Reading a minibinder against a cell wall hydrolase, one mutation at a time

The target is a cell wall hydrolase: MLDVAAVMCMSLTMYHEARGEPIPGQVAVGYVLYRRADFNQKKICSETFKADQFEWTQKTKYIPPYSQLKPFVLLSEKIIKQEIKDSSKGASYFHNVSMPNQWGMKPRAVINNHVFY
The binder is a 92-residue minibinder, which starts as: MKREEEKKELRKLLKKLFKAYKKAKKEGEDSEEDLQQAAMQLFFFALKVYGGDLKEFAKEVLDKEDKKQLKELAKSHEALNYGLFKMFDEYQ

Structure prediction before any mutation:
Amino acid sequence: MLDVAAVMCMSLTMYHEARGEPIPGQVAVGYVLYRRADFNQKKICSETFKADQFEWTQKTKYIPPYSQLKPFVLLSEKIIKQEIKDSSKGASYFHNVSMPNQWGMKPRAVINNHVFY
Amino acid sequence: MKREEEKKELRKLLKKLFKAYKKAKKEGEDSEEDLQQAAMQLFFFALKVYGGDLKEFAKEVLDKEDKKQLKELAKSHEALNYGLFKMFDEYQ
Repeated sequence: MLDVAAVMCMSLTMYHEARGEPIPGQVAVGYVLYRRADFNQKKICSETFKADQFEWTQKTKYIPPYSQLKPFVLLSEKIIKQEIKDSSKGASYFHNVSMPNQWGMKPRAVINNHVFY
Repeated sequence: MKREEEKKELRKLLKKLFKAYKKAKKEGEDSEEDLQQAAMQLFFFALKVYGGDLKEFAKEVLDKEDKKQLKELAKSHEALNYGLFKMFDEYQ
């Protein structure tokens, strides 16, 4: 059973964090968010808007029209239903490859421009 | 931001959406982008303020006339705003 708000919050996160990434990278970002929400749809939006978690929520003025968001909506539905493989390999964090490894952890996956831990 | 200020801003965004809807009905496709933008702005801020609790958003911010007009908008513009359409289907 899909929570509309959860789907939209995950979709907006993937749009803002990974719209230029390949599908596996977009899926990985979605799973990081879902895992941080303890795989609980009711926590996805509160986790999305939690202070200092996703910078786009505080800085962006642009909210995409639904036509640009729709591909991420379809992907988010699959992620929440866990009908697509977790390409982050169980990661709870990610950053751009250009950033140093601040956490001292071994990466679980590197996909295009993102490192997942 | 205090909850009352947040509700005031949500009501302002709601009025903006209804104005864009009225304009889109009058002008057709030329104002569909503005309508979609207004809908996404309202939905985004509602998600932010209520943490995804759209039932509480609807209870605290929308009156009967608002719900009726949003339902009509959802029927006529389903493809433009998935979130609004699903919200009213789910909480009817």
None of the binders here has been made or tested in a laboratory; their structures and their effects on binding are all computed predictions.

Round 1. The starting design is the first baseline, and a variant replaces it only if it is predicted to bind better. On the binder's helix 5, what happens when Y82K and G83L are made together?

Result: Predicted affinity falls, so the baseline stays. In the baseline, binder Y82 lies against target V7, M8, Y66 and V73 and hydrogen-bonds to target E77. K82 keeps only a slight touch on V4. L83 does gain contacts with target V4, M8 and Y66, where G83 has almost none. Probably these don't make up for the lost tyrosine, though the pair is not tested separately.

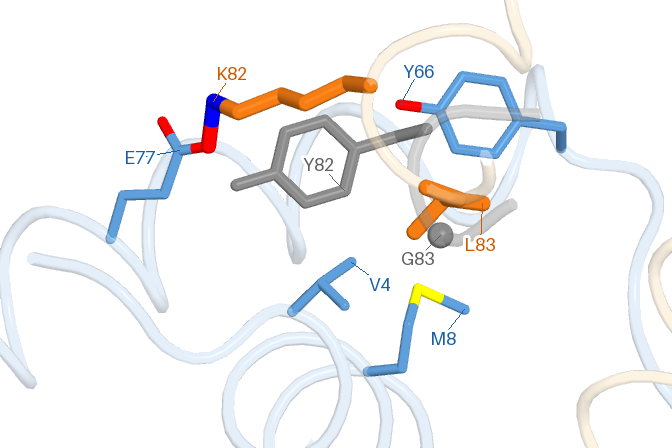
Close-up of Y82K and G83L, with the old binder laid onto the new pose: old side chains gray, new ones orange, and target residues V4, M8, Y66 and E77 blue. Each close-up shows one of several predicted models, with close polar atoms joined by dashes; only those that persist from model to model count as bonds in the text.

Round 2. F44 sits on the binder's helix 2, against target F49, W56 and I63. What does a larger aromatic do there, in F44W?

Result: The mutation is expected to reduce affinity, and the baseline is kept. The model does not place W44 with any certainty, so none of the phenylalanine's three contacts can be counted on. A likely reason is size: tryptophan may be too bulky for the space F44 fills.

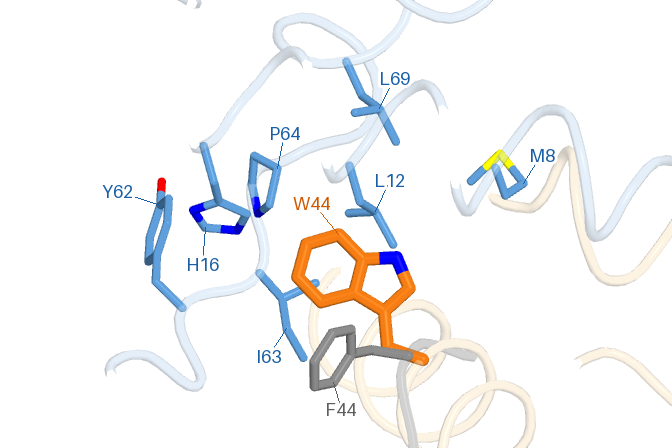
Close-up of F44W with target residues M8, L12, H16, Y62, I63, P64 and L69.

Round 3. What if the same position loses its ring instead, through F44L?

Result: This too is expected to hurt binding, and the baseline is unchanged. L44 still reaches target F49 and I63 but no longer W56. Nearby on helix 2, binder Q36 loses its hydrogen bond to the backbone of target S67, and M40 loses M8. Leucine is nonpolar but has no aromatic ring to set against W56, which may account for the drop.

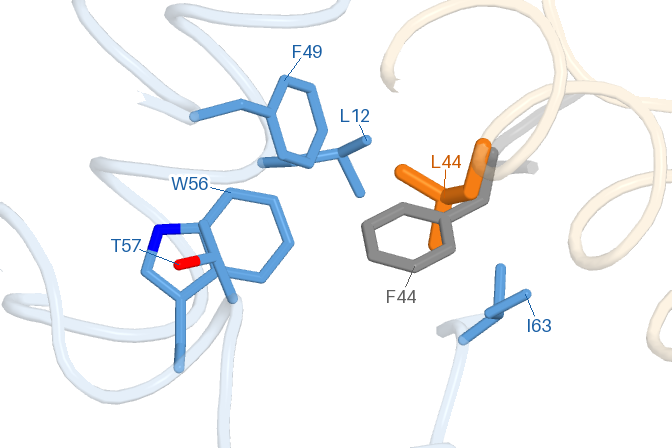
Close-up of F44L with target residues L12, F49, W56, T57 and I63.

Round 4. E33D shortens an acid on helix 2, and Y82R puts a positive charge on helix 5. How does the pair fare?

Result: Predicted affinity drops sharply, and the baseline remains. E33 only grazes target P65 to begin with, while Y82 has its four packing partners and the hydrogen bond to target E77. Neither new side chain is placed reliably. Losing the tyrosine's broad contact is the likelier cause, since arginine has no aromatic ring, but the two mutations are not separated.

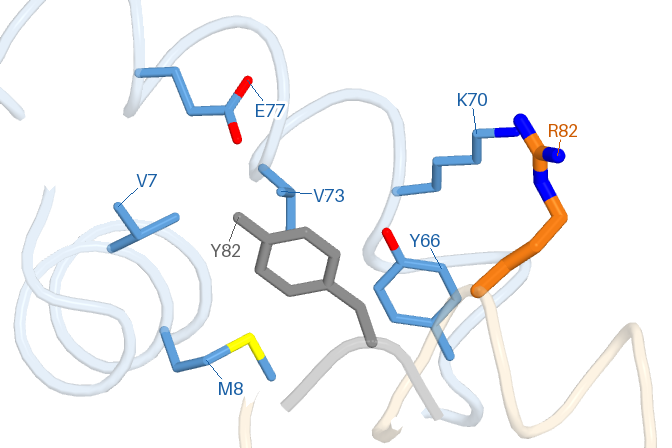
Close-up of Y82R, with the variant laid onto the earlier design's pose, and target residues V7, M8, Y66, K70, V73 and E77.

Round 5. On the binder's helix 3, L54 touches a single target residue, A5. What does L54H do?

Result: It is expected to reduce affinity by a large margin, so the baseline stands. The contact with A5 is no longer predicted with confidence. Histidine is more polar than leucine, which probably makes it a poorer partner for a small nonpolar alanine.

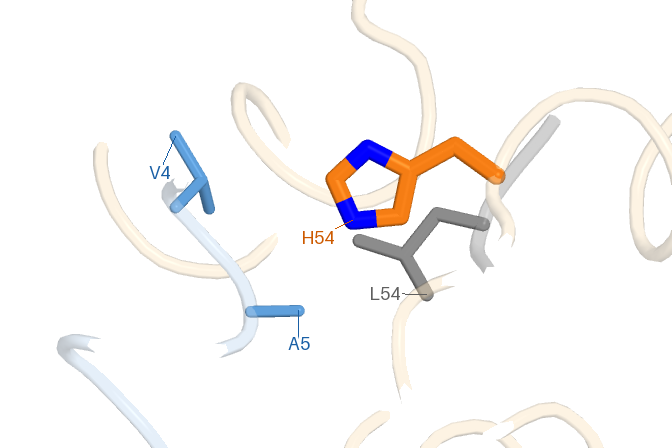
Close-up of L54H, with the variant laid onto the earlier design's pose, and target residues V4 and A5.

Round 6. F44Y adds a hydroxyl to the helix 2 aromatic, and G83I gives helix 5 a branched nonpolar side chain. What is their joint effect?

Result: Predicted affinity rises, and this double mutant becomes the new baseline. Y44 keeps all three of the phenylalanine's partners, target F49, W56 and I63. I83 now packs against target M8 and Y66, where G83 merely brushes V4. The extra nonpolar contact at 83 may contribute, but the round cannot divide the gain between the two.

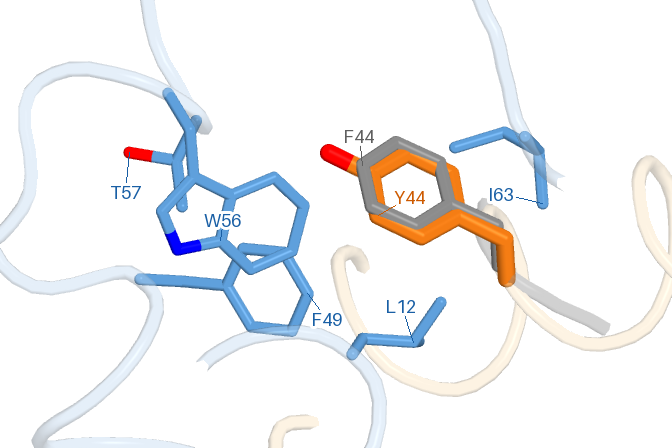
Close-up of F44Y with target residues L12, F49, W56, T57 and I63.

Round 7. What follows from F43R on helix 2, combined with Q92N at the very end of the chain?

Result: Binding is expected to suffer badly, and the baseline holds. F43 packs against target M8; R43 has no dependable position. Q92 has no lasting contact with the target, and N92 offers none that can be trusted. The charge at 43 is probably a poor match for nonpolar M8, although the mutations are made together.

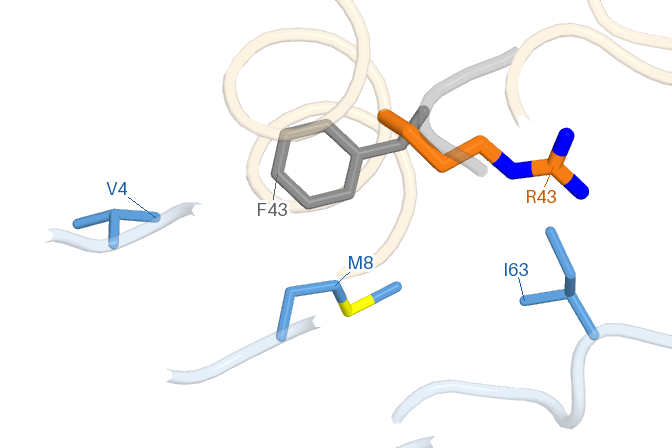
Close-up of F43R with target residues V4, M8 and I63.

Round 8. Q37M swaps a polar side chain for a nonpolar one on helix 2, while A79D does the reverse on helix 5. Where does that leave the design?

Result: Predicted affinity is essentially unchanged, so the baseline is retained. Q37's hydrogen bond to the backbone of target I63 disappears, and M37 packs on target P65 instead. At 79, the alanine's contact with target Y66 shrinks to a faint one. Small gains and losses may be cancelling out.

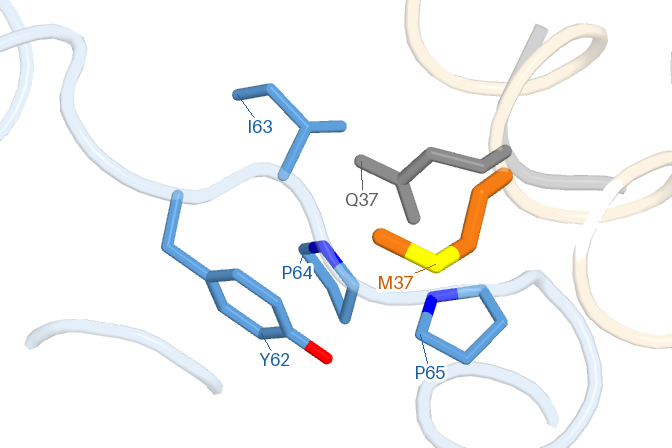
Close-up of Q37M with target residues Y62, I63, P64 and P65.

Round 9. Two helix 5 positions change at once, A79S and I83F. What is the effect?

Result: The pair is expected to hurt affinity, and the baseline stays in place. F83 keeps the isoleucine's contact with target M8 but loses Y66, and S79 hardly reaches Y66 either. Weaker packing on Y66 may be the reason. The contact at 79 also fades in round 8 without a predicted cost, so the blame cannot simply be placed there.

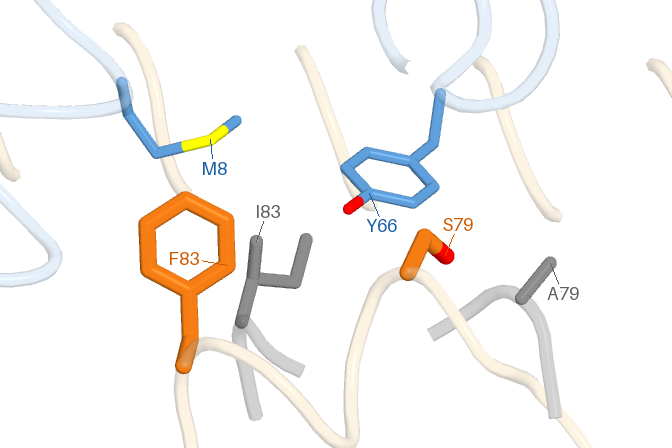
Close-up of I83F and A79S with target residues M8 and Y66.

Round 10. E90 lies in the binder's final loop and has no lasting contact with the target. What does removing its charge do, in E90Q?

Result: There is no real change in predicted affinity, and the baseline carries on. This is so even though Q90 forms hydrogen bonds to the backbone of target L2 and V4 and packs on D3 and V4. The contacts do not explain why these additions bring no benefit.

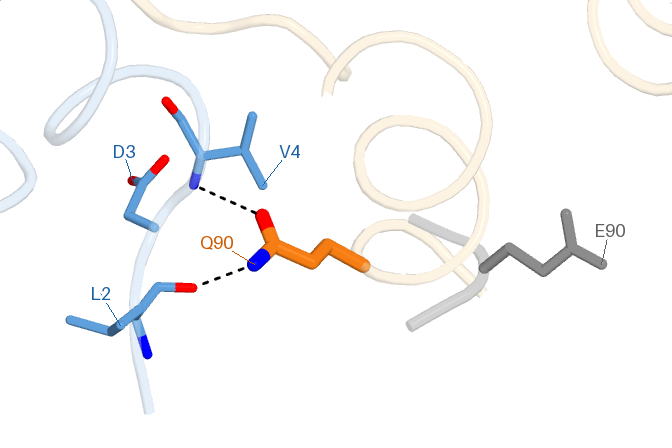
Close-up of E90Q, with the old binder laid onto the new pose, and target residues L2, D3 and V4.

Round 11. In the current baseline, M40 on helix 2 meets six target residues: M8, I63, P64, P65, Y66 and L69. What does M40K do?

Result: A large loss of affinity is predicted, and the baseline is not replaced. K40 has no well-defined position, so the whole set of contacts is in doubt. A charged lysine is probably ill suited to surroundings this nonpolar.

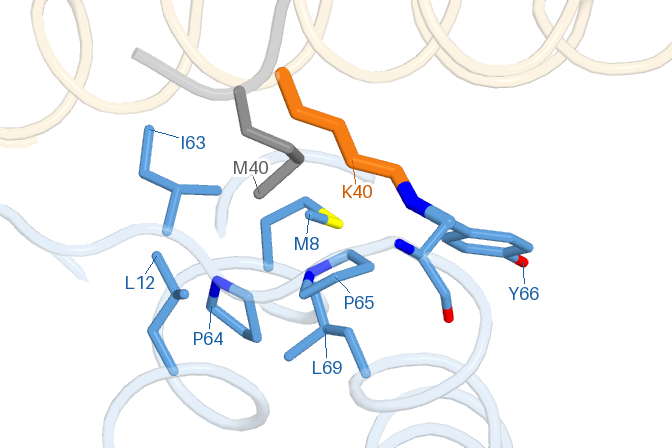
Close-up of M40K with target residues M8, L12, I63, P64, P65, Y66 and L69.

Round 12. Y44F takes the hydroxyl back off helix 2, and L47W enlarges a neighbor that touches target A5, C9 and F49. What comes of the pair?

Result: Predicted affinity falls steeply, and the baseline stays. Neither F44 nor W47 is placed with confidence, which leaves contacts with target A5, C9, F49, W56 and I63 uncertain. Tryptophan may be too large for the space beside A5 and C9, but Y44F could also contribute.

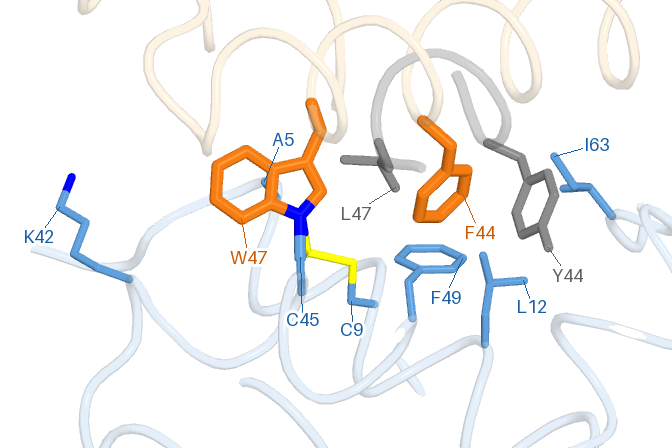
Close-up of Y44F and L47W with target residues A5, C9, L12, K42, C45, F49 and I63.

Round 13. Y44F appears again, now with H77M in a loop that doesn't contact the target. Does the different partner matter?

Result: Again the mutations are expected to reduce affinity strongly, and the baseline is kept. F44 holds on to target F49, W56 and I63 and even adds L12, while position 77 touches nothing before or after. Elsewhere, M40 loses target M8 and P65, and Q36 loses its hydrogen bond to the backbone of S67. The missing hydroxyl may matter, but the contacts at 44 do not show how.

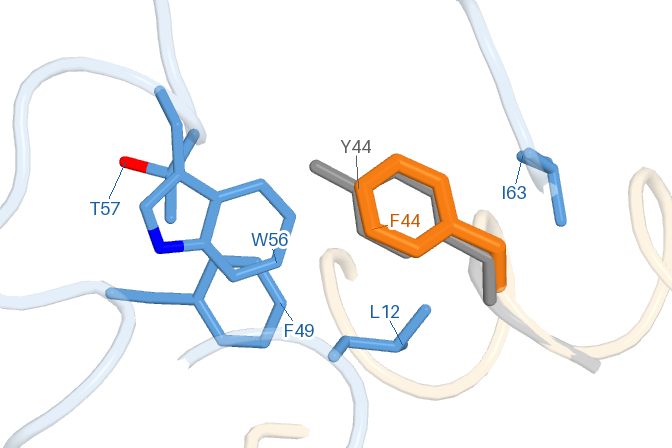
Close-up of Y44F with target residues L12, F49, W56, T57 and I63.

Round 14. K48, on helix 2, packs on target F49. What does an aromatic do in its place, in K48Y?

Result: Affinity is predicted to be much lower, so the baseline remains. Y48 still packs on F49, so the local contact doesn't explain the loss. Other parts of helix 2 do change: Q36 loses its hydrogen bond to the backbone of target S67, and M40 loses P65. The bulkier ring may be disturbing its neighbors.

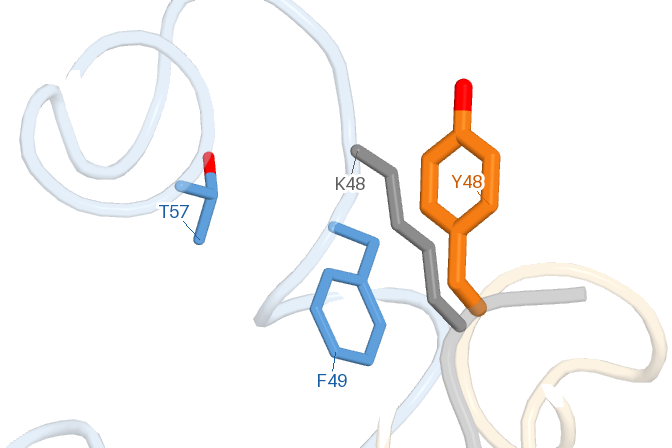
Close-up of K48Y with target residues F49 and T57.

Round 15. On helix 2, Q41R adds a positive charge and F43L trades a ring for a smaller nonpolar side chain. How do they do together?

Result: The pair is expected to enhance affinity, and it becomes the new baseline. R41 packs on target I63, which Q41 only skims. L43 keeps the phenylalanine's contact with target M8. The added contact at 41 may help, but the share owed to each mutation is unknown.

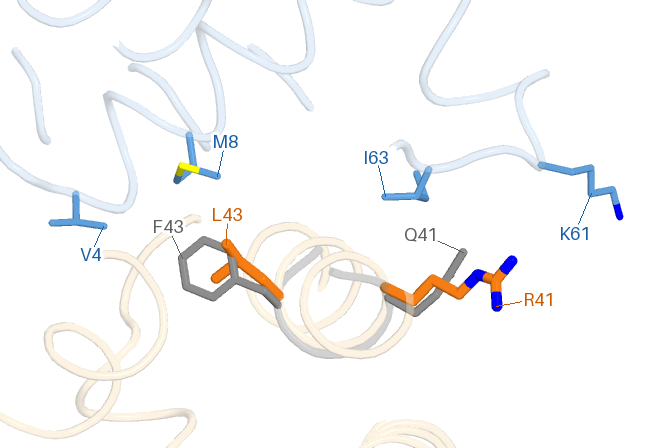
Close-up of F43L and Q41R with target residues V4, M8, K61 and I63.

Round 16. Q36, on helix 2, packs on target P65, hydrogen-bonds to the backbone of Y66 and S67, and also bonds to the S67 side chain. What does the shorter, negatively charged side chain of Q36D do?

Result: Predicted affinity goes up, and Q36D joins the baseline. D36 keeps P65 and the bond to the backbone of Y66 but gives up both bonds to S67. Farther away, E78 gains target Y66 and K70, and I83 gains V4. Against that, Q37 loses its bond to the backbone of I63, and M40 loses M8 and P64. The gains on helix 5 may outweigh the losses, though so mixed a picture doesn't settle it.

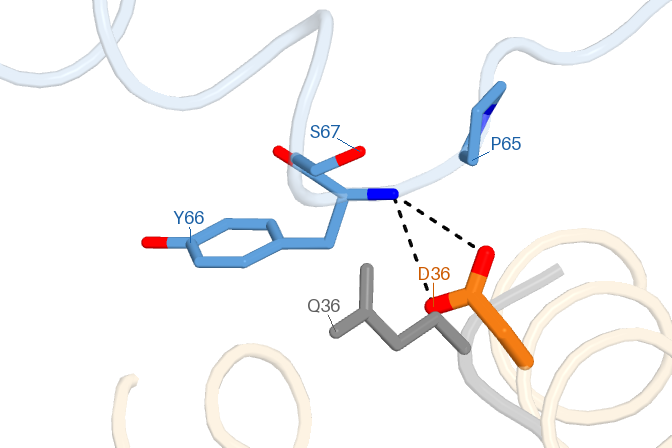
Close-up of Q36D with target residues P65, Y66 and S67.

Round 17. L54 on helix 3 is changed once more, this time to a large nonpolar residue, L54F. Does it suit the spot beside target A5?

Result: The mutation is expected to hurt binding severely, and the baseline is unchanged. F54 has no lasting contact with the target. On helix 5, E78 loses Y66 and K70 and Y82 loses V4, while I83 gains Y66. The ring is probably too big to sit where leucine meets A5.

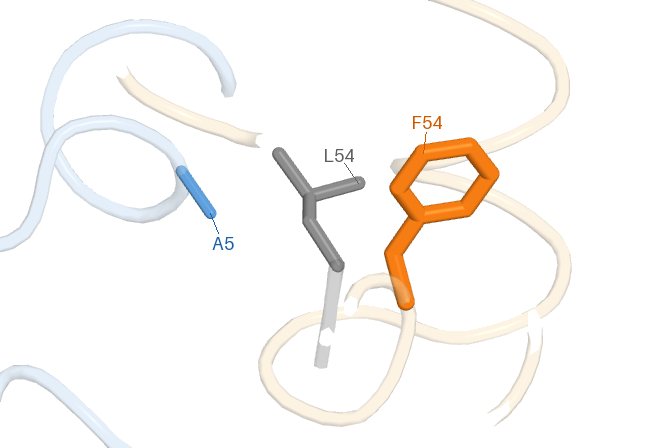
Close-up of L54F with target residue A5.

Round 18. E78, on helix 5, packs on target Y66 and K70 and forms a salt bridge with K70. What happens when the acid is shortened, in E78D?

Result: Predicted affinity declines, and the baseline stays. D78 still packs on Y66 but loses K70 altogether, salt bridge included. The charge is the same, so the shorter reach of aspartate is the likely reason.

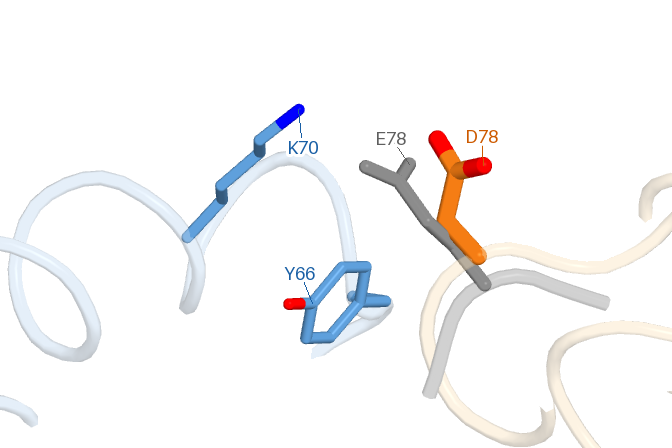
Close-up of E78D with target residues Y66 and K70.

The best design overall is therefore the round 16 baseline, which carries Q36D, Q41R, F43L, F44Y and G83I. Its predicted affinity is far higher than that of the starting design. Its sequence is: MKREEEKKELRKLLKKLFKAYKKAKKEGEDSEEDLDQAAMRLLYFALKVYGGDLKEFAKEVLDKEDKKQLKELAKSHEALNYILFKMFDEYQ

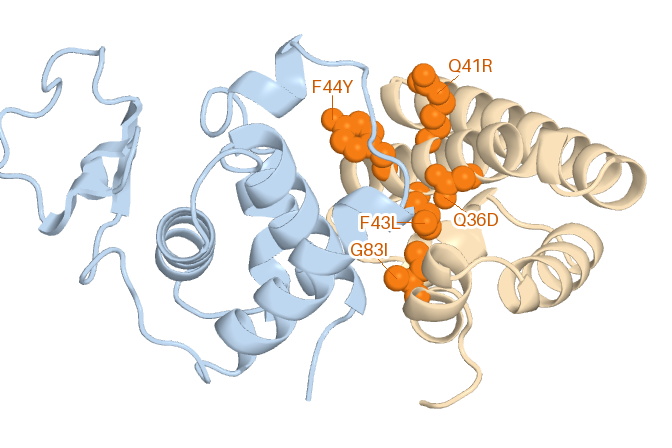
The whole final complex, with the target pale blue, the binder pale orange, and the side chains that differ from the start shown as orange spheres.

What does this target want from a binder? The predictions favor a largely nonpolar surface on helix 2, backed by helix 5 and a single leucine on helix 3.

On helix 2, position 44 favors an aromatic of moderate size facing target F49, W56 and I63. Leucine and tryptophan are both predicted to be worse than phenylalanine, and tyrosine looks best, although it is only ever compared with phenylalanine alongside other mutations. Position 40 favors methionine over a charged lysine. Position 43, beside target M8, seems to favor a nonpolar side chain over arginine, and position 47 seems to favor leucine over tryptophan, but both readings come from paired mutations. Lysine is preferred to tyrosine at 48, and aspartate to glutamine at 36. Arginine at 41 is promising but not tested alone.

On helix 3, position 54 favors leucine next to target A5; histidine and phenylalanine are both predicted to be much worse.

On helix 5, tyrosine at 82 appears valuable for its contacts with target V4, V7, M8 and V73 and its hydrogen bond to E77, and both variants carrying a positive charge there do worse. Glutamate at 78 is favored for its reach to target K70. Isoleucine at 83 belongs to a successful pair, while leucine and phenylalanine appear only in unsuccessful ones. K86, which is never varied, forms a salt bridge with target D3 in the final model.

The predictions advise against placing charge among the nonpolar contacts and against oversized rings in tight spots. They also caution against counting contacts alone: E90Q gains several with no predicted benefit, and K48Y keeps its contact yet is expected to lose much of its affinity.